A minibinder against an 8-oxo-dGTP diphosphatase

The target was an 8-oxo-dGTP diphosphatase from a Lentisphaerota bacterium, possibly a single domain of the protein.

Target sequence: MKQQIIDVVAAVIYDCGGRILACQRPQGKPLAGFWEFPGGKVEPGESLGRALQRELQEELALQVTVLDEIYQLTVNTADGNRLLLHFIRALKQPGSEPVSCENQHFQWQAINQLETLDWLESDKEFVRYLMQPYRG

Starting minibinder, 75 residues: SREAIENLADHARAYLGEEAGDLTDETLRPNARFFFMEAAPLRSAQLFDDLVDILAEAYGEEQRERIEAEAERFQ

The predicted pose of the binder on its target:
């Protein structure tokens, strides 16, 4: 059985006030009510930045400036594959505001308040990393 | 990454151009701090110089020393 590595992008989106966009998993999905970074699987032939922009348009109708990948995590799936999560920093473009396109709730969260949200277990390591006084 | 550096500079130009009518003396410090904070992890002295120029163009050359003072806080 071949193990596949599936690239997944996760957007770390800053508004002009330095807050981070957090999304709450909608009803009808596993782990409904837990918080996550918006994103999704990279498609064949697609760059990480293009995947990020596509997923944000689909999920939030949101336009961003893509910056740098700042963190990686590997998550094993039940079917024997591995997800490689790419956490990529982005800035909300002026005049663009998120819209819930998939019934998710979302909010802009101050970095020092990130741990007040019930994050997916797989995201908690990154949240702790992001809350360090100096990024990078 | 070089691409991220270029994107941030382009973003700053677009943001300050879109917000030109809303730029006041009171918005200078928050905007400057935001851009220098986002630039710091990219570790580019040229980006900092570019951001100073971009902010000075938007806020006026007379504000350059004030902008440079904000940049120093993140270097």
């Amino acid at each position: 059985m071949k193990q596949q590595i599936i690239d997944v992008v996760a957007a770390v989106i800053y508004d002009c006030g330095g807050r981070i966009l957090a999304c709450q998993r909608p009803q009808g999905k596993p782990l409904a009510g837990f918080w996550e970074f918006p994103g999704g699987k990279v498609e064949p032939g697609e760059s990480l930045g293009r995947a990020l922009q596509r997923e944000l348009q689909e999920e939030l109708a949101l336009q961003v400036t893509v910056l740098d990948e700042i963190y990686q995590l590997t998550v094993n799936t039940a079917d024997g594959n591995r997800l490689l999560l790419h956490f990529i920093r982005a800035l909300k473009q002026p005049g663009s505001e998120p819209v819930s396109c998939e019934n998710q709730h979302f909010q802009w969260q101050a970095i020092n308040q990130l741990e007040t949200l019930d994050w997916l277990e797989s995201d908690k390591e990154f949240v702790r990393y992001l809350m360090q006084p100096y990024r990078g | 990454s070089r691409e991220a550096i270029e994107n941030l500079a382009d973003h700053a130009r677009a943001y300050l151009g879109e917000e030109a009518g809303d730029l006041t003396d009171e918005t200078l410090r928050p905007n400057a701090r935001f851009f220098f904070m986002e630039a710091a992890p990219l570790r580019s002295a040229q980006l900092f110089d570019d951001l100073v120029d971009i902010l000075a163009e938007a806020y006026g050359e007379e504000q350059r020393e004030r902008i440079e003072a904000e940049a120093e806080r993140f270097q």

The site lay mainly on the target's strands, taking in Tyr14, Asp15, Gly18, Thr65 to Asp68, Arg89, Leu91 and Lys92, along with Cys16, Gln93 and Pro94 in loops and Tyr134 in a helix. The binder faced it with its first two helices. All structures and binding outcomes here were computed, not measured. Each mutant was made by editing the best binder so far, called the reference, and was compared with it.

Mutant 1. Leu42 to Ser changed a helix 2 residue that packed against the target's Asp68. The predicted outcome was a large loss of affinity. No reliable bound arrangement emerged, so new contacts could not be assigned. Serine may have been too small and polar to replace leucine's packing surface. The starting design remained the reference.

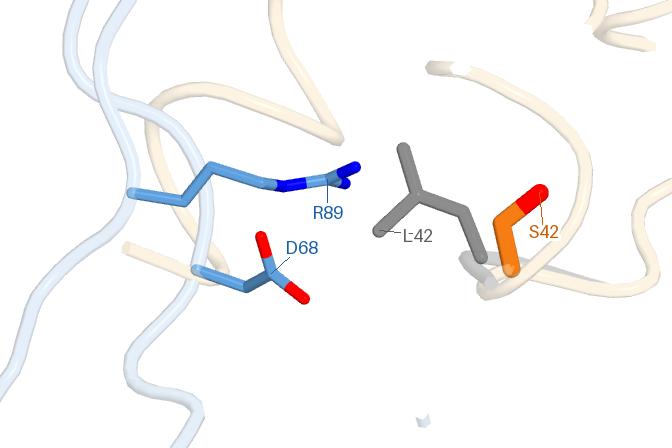
Leu42 to Ser, overlaid on the earlier pose near the target's Asp68 and Arg89, with the old side chain gray, the new one orange and target residues blue. These views use one predicted model apiece and draw its polar contacts as dashes; a bond that most other predictions lack is treated as absent in the text.

Mutant 2. Tyr15 to Gln was paired with Ala45 to Glu. Tyr15, in helix 1, lay against the target's Cys16 and Pro94, while Ala45, in helix 3, had no lasting target contact. In the prediction, the pair seemed to help binding. Gln15 only grazed the same two residues and Glu45 made no consistent contact, so the contacts did not explain the gain, and neither edit could be credited alone. Both were carried forward in the new reference.

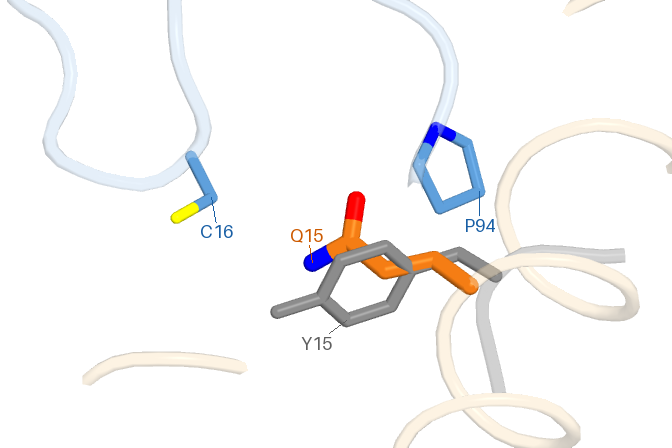
Tyr15 to Gln beside the target's Cys16 and Pro94.

Mutant 3. Gln15 to Val and Glu18 to Leu altered two helix 1 residues, the first brushing the target's Cys16 and Pro94, the second resting on that proline. The pair was predicted to be strongly unfavorable for binding. Both new side chains packed on Pro94, so lost packing was no obvious explanation. Valine's poor fit to helices, or nonpolar groups left exposed to water, may have contributed. Neither edit was kept.

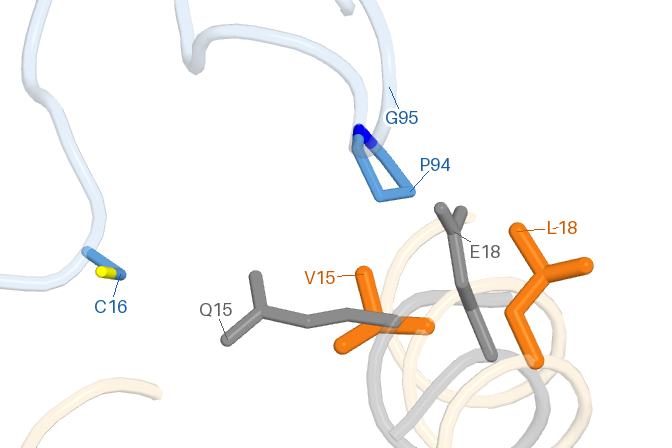
Gln15 to Val and Glu18 to Leu near the target's Cys16, Pro94 and Gly95.

Mutant 4. Glu38 to Met changed a helix 2 residue that packed on the target's Leu91 and made both a salt bridge and a backbone hydrogen bond with the target's Arg89. Its computed effect on binding, judged against the reference, was a large improvement. Met38 gave up the salt bridge, kept the hydrogen bond and the Leu91 contact, and added packing on the target's Tyr14. A flexible nonpolar chain probably suited these neighbors better than a carboxylate, which is costly to withdraw from water. This mutant became the reference.

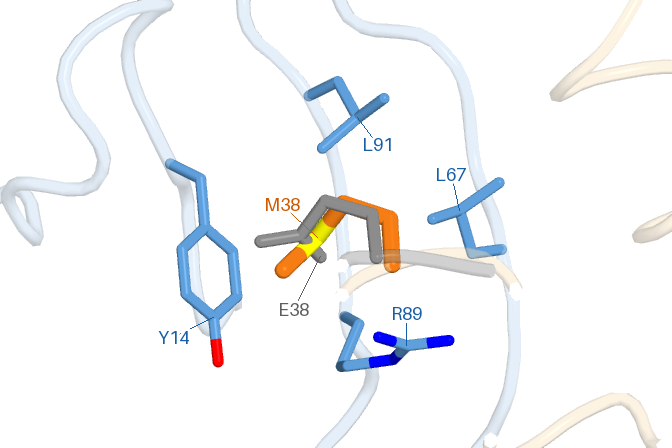
Glu38 to Met among the target's Tyr14, Leu67, Arg89 and Leu91.

Mutant 5. Leu42 to Glu put an acid in place of the leucine lying against the target's Asp68. The prediction was a loss of affinity. Glu42 formed a salt bridge with the target's Arg89 but also brought its negative charge close to Asp68. Repulsion and the loss of a nonpolar side chain plausibly outweighed the new pairing, and Leu42 stayed.

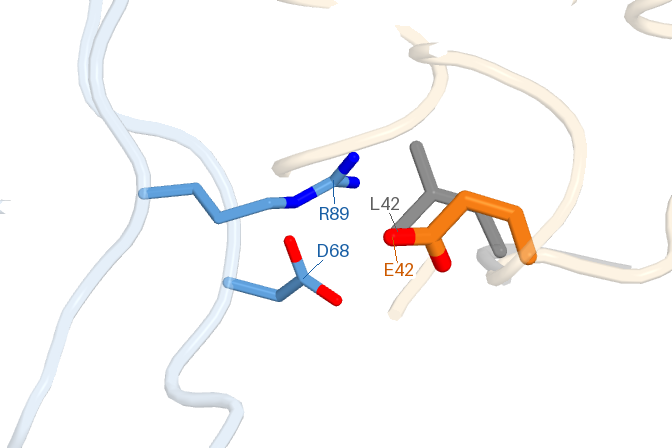
Leu42 to Glu with the target's Asp68 and Arg89.

Mutant 6. Asn7 to Ser came with Phe34 to His. Asn7, in helix 1, hydrogen bonded to the backbone of the target's Val66, and Phe34, in helix 2, covered the target's Tyr14, Asp15, Cys16 and Gly18. Together the edits appeared to hurt modelled binding badly. Ser7 lacked the hydrogen bond and merely skimmed the target's Thr65 and Val66, while His34 packed only on Cys16. Either loss could have been responsible, and both edits were dropped.

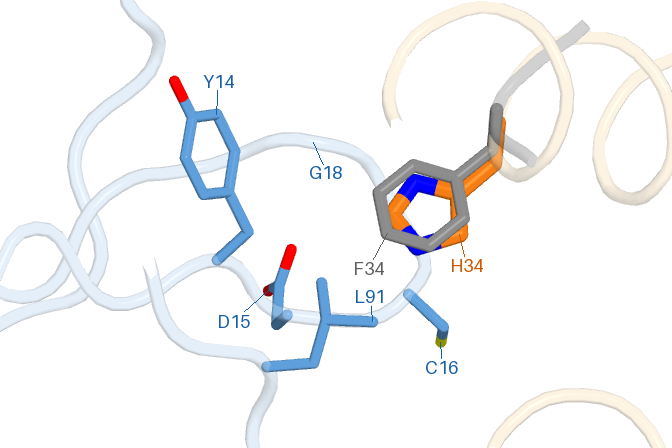
Phe34 to His near the target's Tyr14, Asp15, Cys16, Gly18 and Leu91.

Mutant 7. Met37 to Ile and Met38 to Leu changed neighbors in helix 2. Met37 lightly touched the target's Arg89 and Tyr134, while Met38 packed on the target's Tyr14 and Leu91 and made the backbone hydrogen bond to Arg89. The combination was computed to be unfavorable for binding. Both replacements preserved those contacts, but the binder's Pro41 no longer packed on Arg89. The branched side chains may have shifted the helix, though the cost could not be assigned to either. The reference was unchanged.

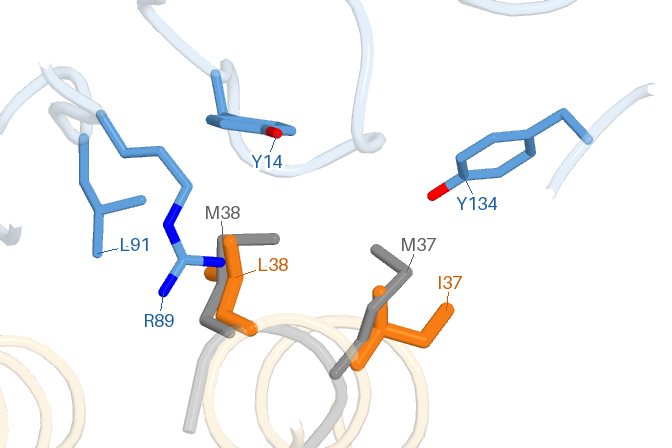
Met37 to Ile and Met38 to Leu with the target's Tyr14, Arg89, Leu91 and Tyr134.

Mutant 8. Leu8 to Val shortened a helix 1 residue in glancing contact with the target's Leu67 and Leu91. Relative to the reference, the expected effect was a reduction in binding. Val8 packed on Leu67, so the contacts offered little explanation. Valine branches at the beta carbon, next to the backbone, and may have suited the helix less well. Leu8 was retained.

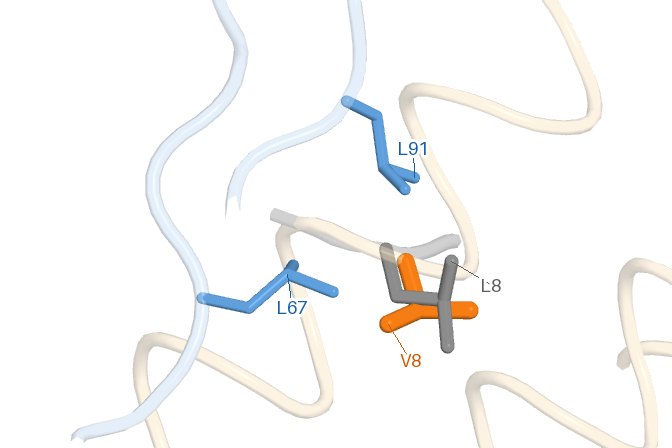
Leu8 to Val beside the target's Leu67 and Leu91.

Mutant 9. Phe34 to Glu replaced the ring spanning the target's Tyr14, Asp15, Cys16 and Gly18. A large loss of affinity was predicted. Glu34 packed only on Cys16, as histidine had. With no second edit involved, this suggested that the patch needed a broad nonpolar face, and an acid near Asp15 may have added to the cost. Phe34 stayed.

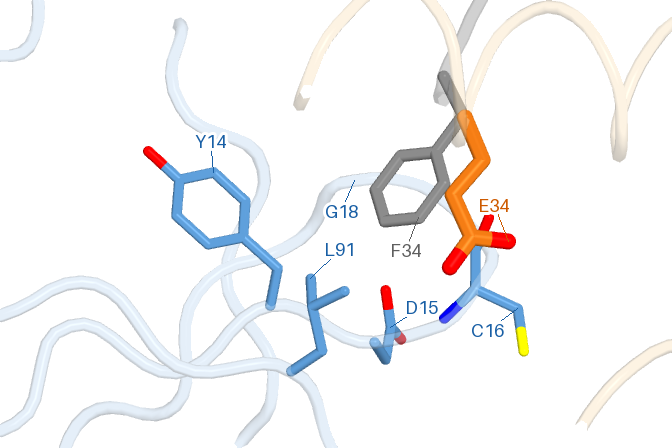
Phe34 to Glu near the target's Tyr14, Asp15, Cys16, Gly18 and Leu91.

Mutant 10. Met37 to Val changed the residue that grazed the target's Arg89 and Tyr134. The edit looked binding-neutral in the model. Val37 brushed only Arg89, while the binder's Gln15 gained packing on the target's Pro94 and the binder's Arg43 hydrogen bonded to Tyr134. Position 37 probably contributed little directly, and the added contacts brought no net gain. The edit was not adopted.

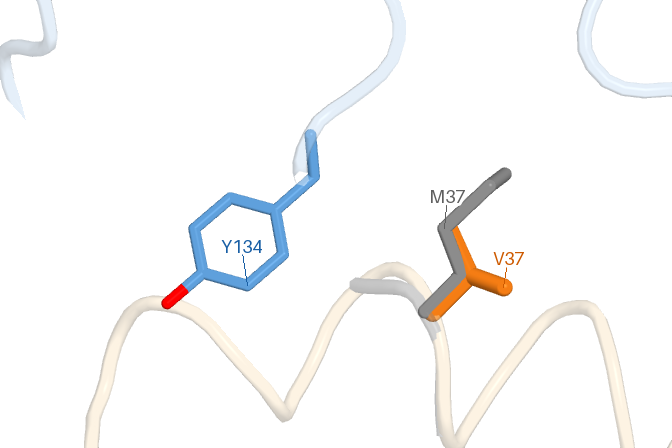
Met37 to Val near the target's Tyr134.

Mutant 11. Leu8 to Ile swapped in an isomer at the position lightly touching the target's Leu67 and Leu91. The edit was predicted to be unfavorable for binding. Ile8 packed on Leu67, and the binder's Pro41 lost its packing on the target's Arg89. Isoleucine matches leucine in size but shares valine's beta branch, so shape was the likelier problem in both mutants. Leu8 again remained.

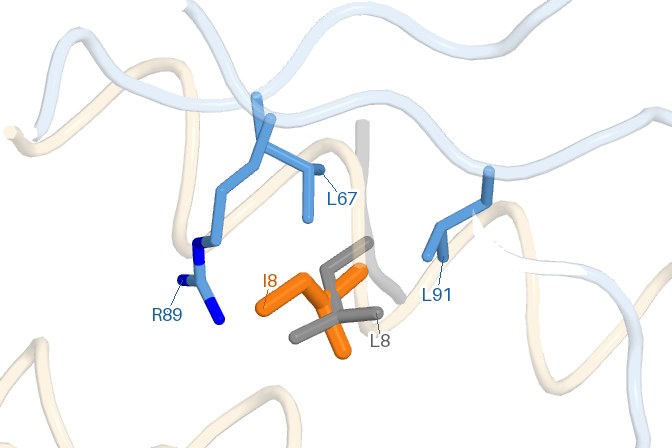
Leu8 to Ile with the target's Leu67, Arg89 and Leu91.

Mutant 12. Met38 to Ile changed the side chain nestled against the target's Tyr14 and Leu91. Compared with the reference, the computed effect on binding was neutral. Ile38 kept both contacts and the backbone hydrogen bond to the target's Arg89, although the binder's Pro41 came away from that arginine. Another nonpolar chain of similar size apparently served as well, and losing the Pro41 contact was not always costly. Met38 stayed in the reference.

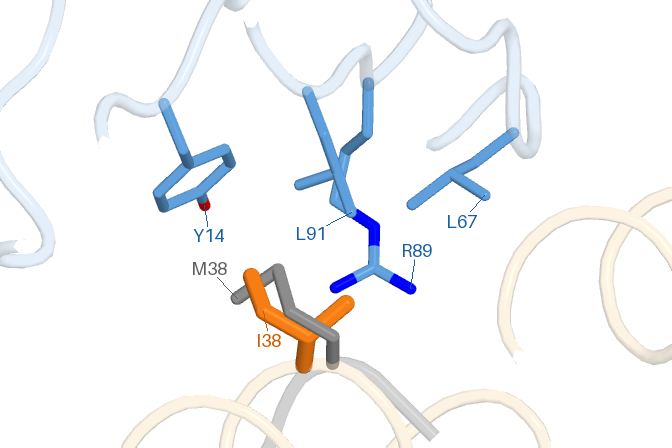
Met38 to Ile among the target's Tyr14, Leu67, Arg89 and Leu91.

Mutant 13. Met38 to Tyr placed an aromatic ring at the same position, against the target's Tyr14 and Leu91. The predicted outcome was a steep drop in affinity. Tyr38 retained that packing and the backbone hydrogen bond, and the binder's Gln15 gained packing on the target's Pro94, but the binder's Phe34 lost contact with the target's Gly18. The rigid ring may have been too bulky, disturbing Phe34 one helical turn away. The edit was discarded.

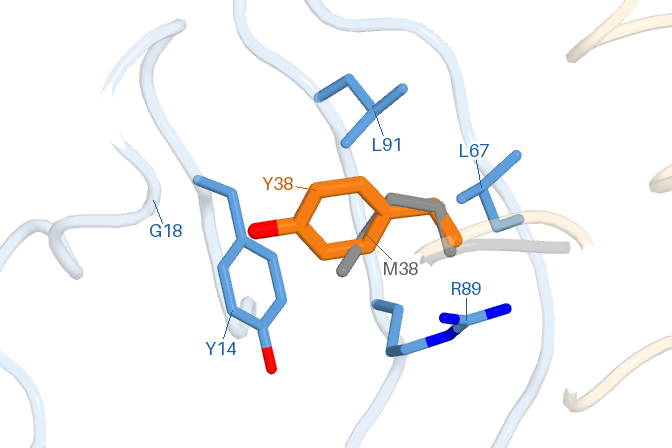
Met38 to Tyr with the target's Tyr14, Gly18, Leu67, Arg89 and Leu91.

Mutant 14. Asn7 to Phe replaced the amide that hydrogen bonded to the backbone of the target's Val66. This seemed to hurt predicted binding severely. Phe7 made only faint contact with the target's Val66 and Leu67, and the binder's Phe34 lost its packing on the target's Cys16. A phenyl ring cannot satisfy a polar backbone group, and its bulk may also have shifted the binder. Asn7 was kept.

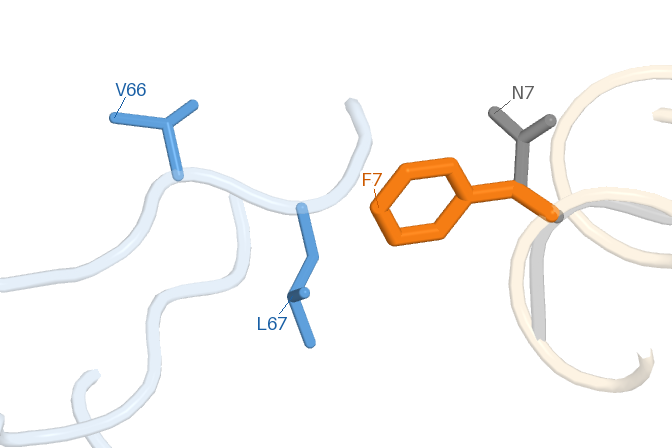
Asn7 to Phe near the target's Val66 and Leu67, with the earlier binder overlaid on the new pose.

Mutant 15. Asn7 to Thr and Leu42 to Lys changed, respectively, the hydrogen-bonding partner of the target's Val66 and the packing partner of its Asp68. The pair was computed to be highly unfavorable for binding, and no dependable complex emerged. Threonine may have been too short to reach the backbone, and lysine, though opposite in charge to Asp68, could have been repelled by the target's Arg89. The two effects could not be separated, and neither edit was kept.

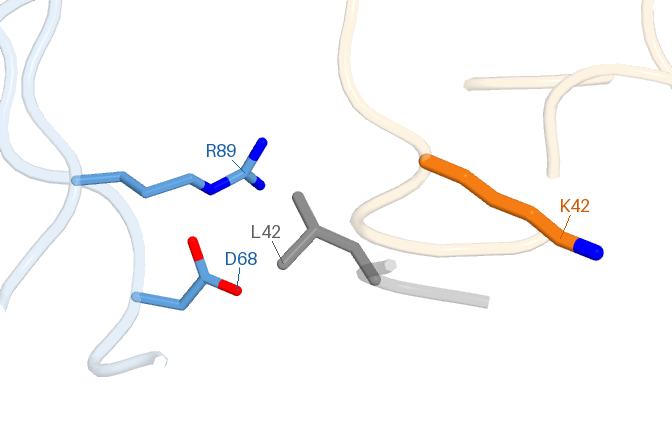
Leu42 to Lys, overlaid on the earlier pose near the target's Asp68 and Arg89.

Mutant 16. Glu18 to Lys reversed the charge of the helix 1 residue resting on the target's Pro94. Against the reference, the expected effect on binding was neutral. Lys18 packed on the same proline, suggesting that the contact relied on the carbon chain both residues share and not on the sign of the charge. The reference kept Glu18.

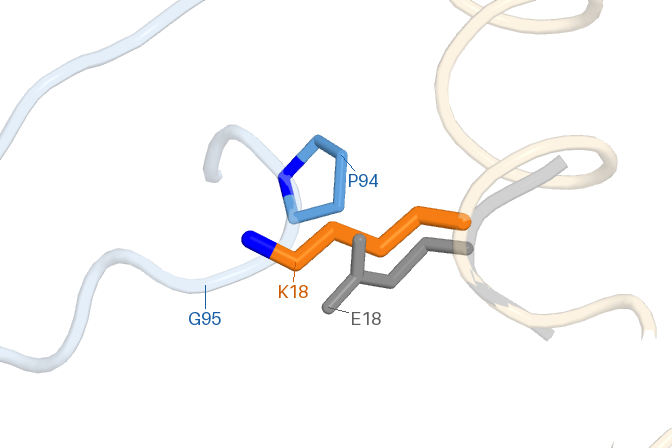
Glu18 to Lys beside the target's Pro94 and Gly95.

Mutant 17. Asn7 to Arg was combined with His11 to Tyr. Asn7 bonded to the backbone of the target's Val66, while His11, also in helix 1, hydrogen bonded to the target's Thr65 and packed on it and on Leu91. The prediction was a loss of affinity. Arg7 preserved the Val66 bond and packed on Thr65. Tyr11 kept histidine's packing and reached the target's Pro94, but traded the Thr65 bond for one to the backbone of the target's Lys92. That trade, or the cost of ordering a long arginine, may have outweighed the extra packing. Neither edit was carried forward.

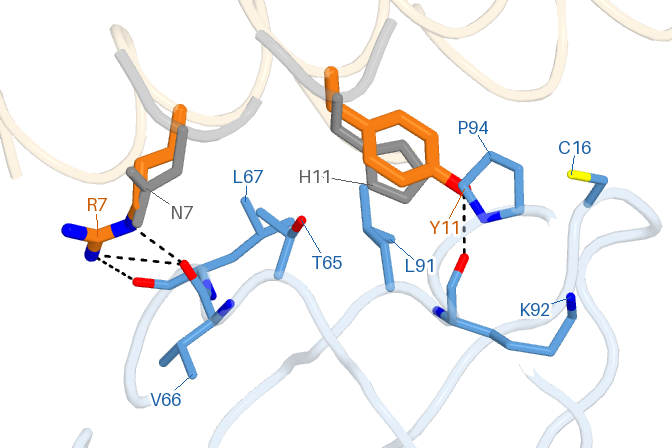
Asn7 to Arg and His11 to Tyr with the target's Cys16, Thr65, Val66, Leu67, Leu91, Lys92 and Pro94.

Mutant 18. His11 to Tyr was paired with Pro41 to Glu. His11 engaged the target's Thr65 and Leu91, and Pro41, in helix 2, lay against the target's Arg89. The pair appeared to hurt modelled binding greatly. Tyr11 packed on the target's Thr65, Leu91 and Lys92, again bonding to the Lys92 backbone in place of Thr65. Glu41 packed on Arg89 and formed a salt bridge with it. The binder's Met38 gained packing on Arg89 but lost its backbone hydrogen bond there, and the binder's Gln15 settled against the target's Cys16 and Pro94. The two original hydrogen bonds may have mattered more than these additions, though neither edit was tested alone. Both were dropped.

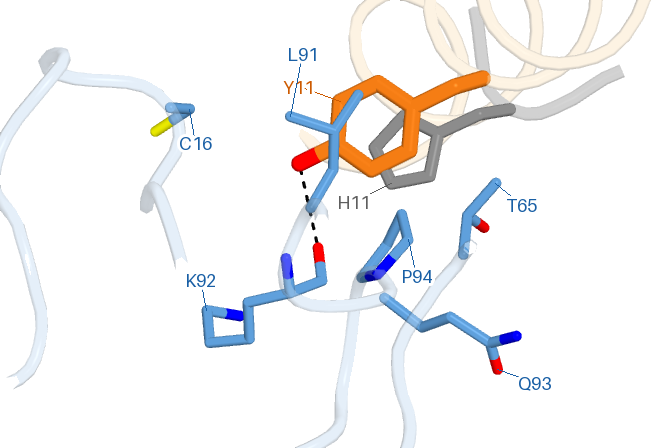
His11 to Tyr near the target's Cys16, Thr65, Leu91, Lys92, Gln93 and Pro94.

The best design overall was mutant 4, carrying Tyr15 to Gln, Glu38 to Met and Ala45 to Glu. It had a confidently modelled interface and was predicted to bind far better than the starting design.

Final sequence: SREAIENLADHARAQLGEEAGDLTDETLRPNARFFFMMAAPLRSEQLFDDLVDILAEAYGEEQRERIEAEAERFQ

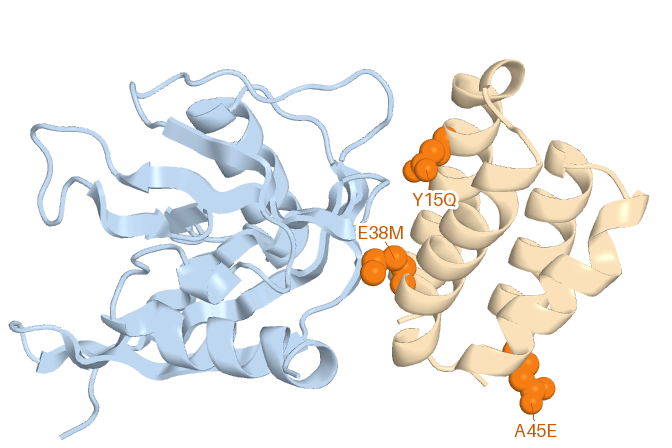
The final complex, with the target pale blue, the binder pale orange and the side chains that differ from the start as orange spheres.

On binder helix 2, the predictions favored a medium-sized nonpolar side chain at position 38, methionine or isoleucine, against the target's Tyr14 and Leu91, with the backbone hydrogen bond to Arg89 intact. They also favored phenylalanine at 34 over the target's Tyr14, Asp15, Cys16 and Gly18, and leucine at 42 against its Asp68. On helix 1, they favored asparagine at 7 bonded to the target's Val66 backbone, leucine at 8 and, on the evidence of paired edits only, histidine at 11 bonded to the target's Thr65. The binder's Ala4 and Pro41 added packing on the target's Leu67 and Arg89, respectively. Position 18 tolerated either charge and position 37 tolerated valine, while Gln15 and Glu45 were supported only as a pair.

The predictions argued against a charged or aromatic residue like glutamate or tyrosine at binder position 38, polar replacements at 34 or 42, beta branching at 8 and a nonpolar ring at 7. Salt bridges to the target's Arg89 were a poor guide: the best design had given one up, and both mutants that gained one were predicted to bind more weakly.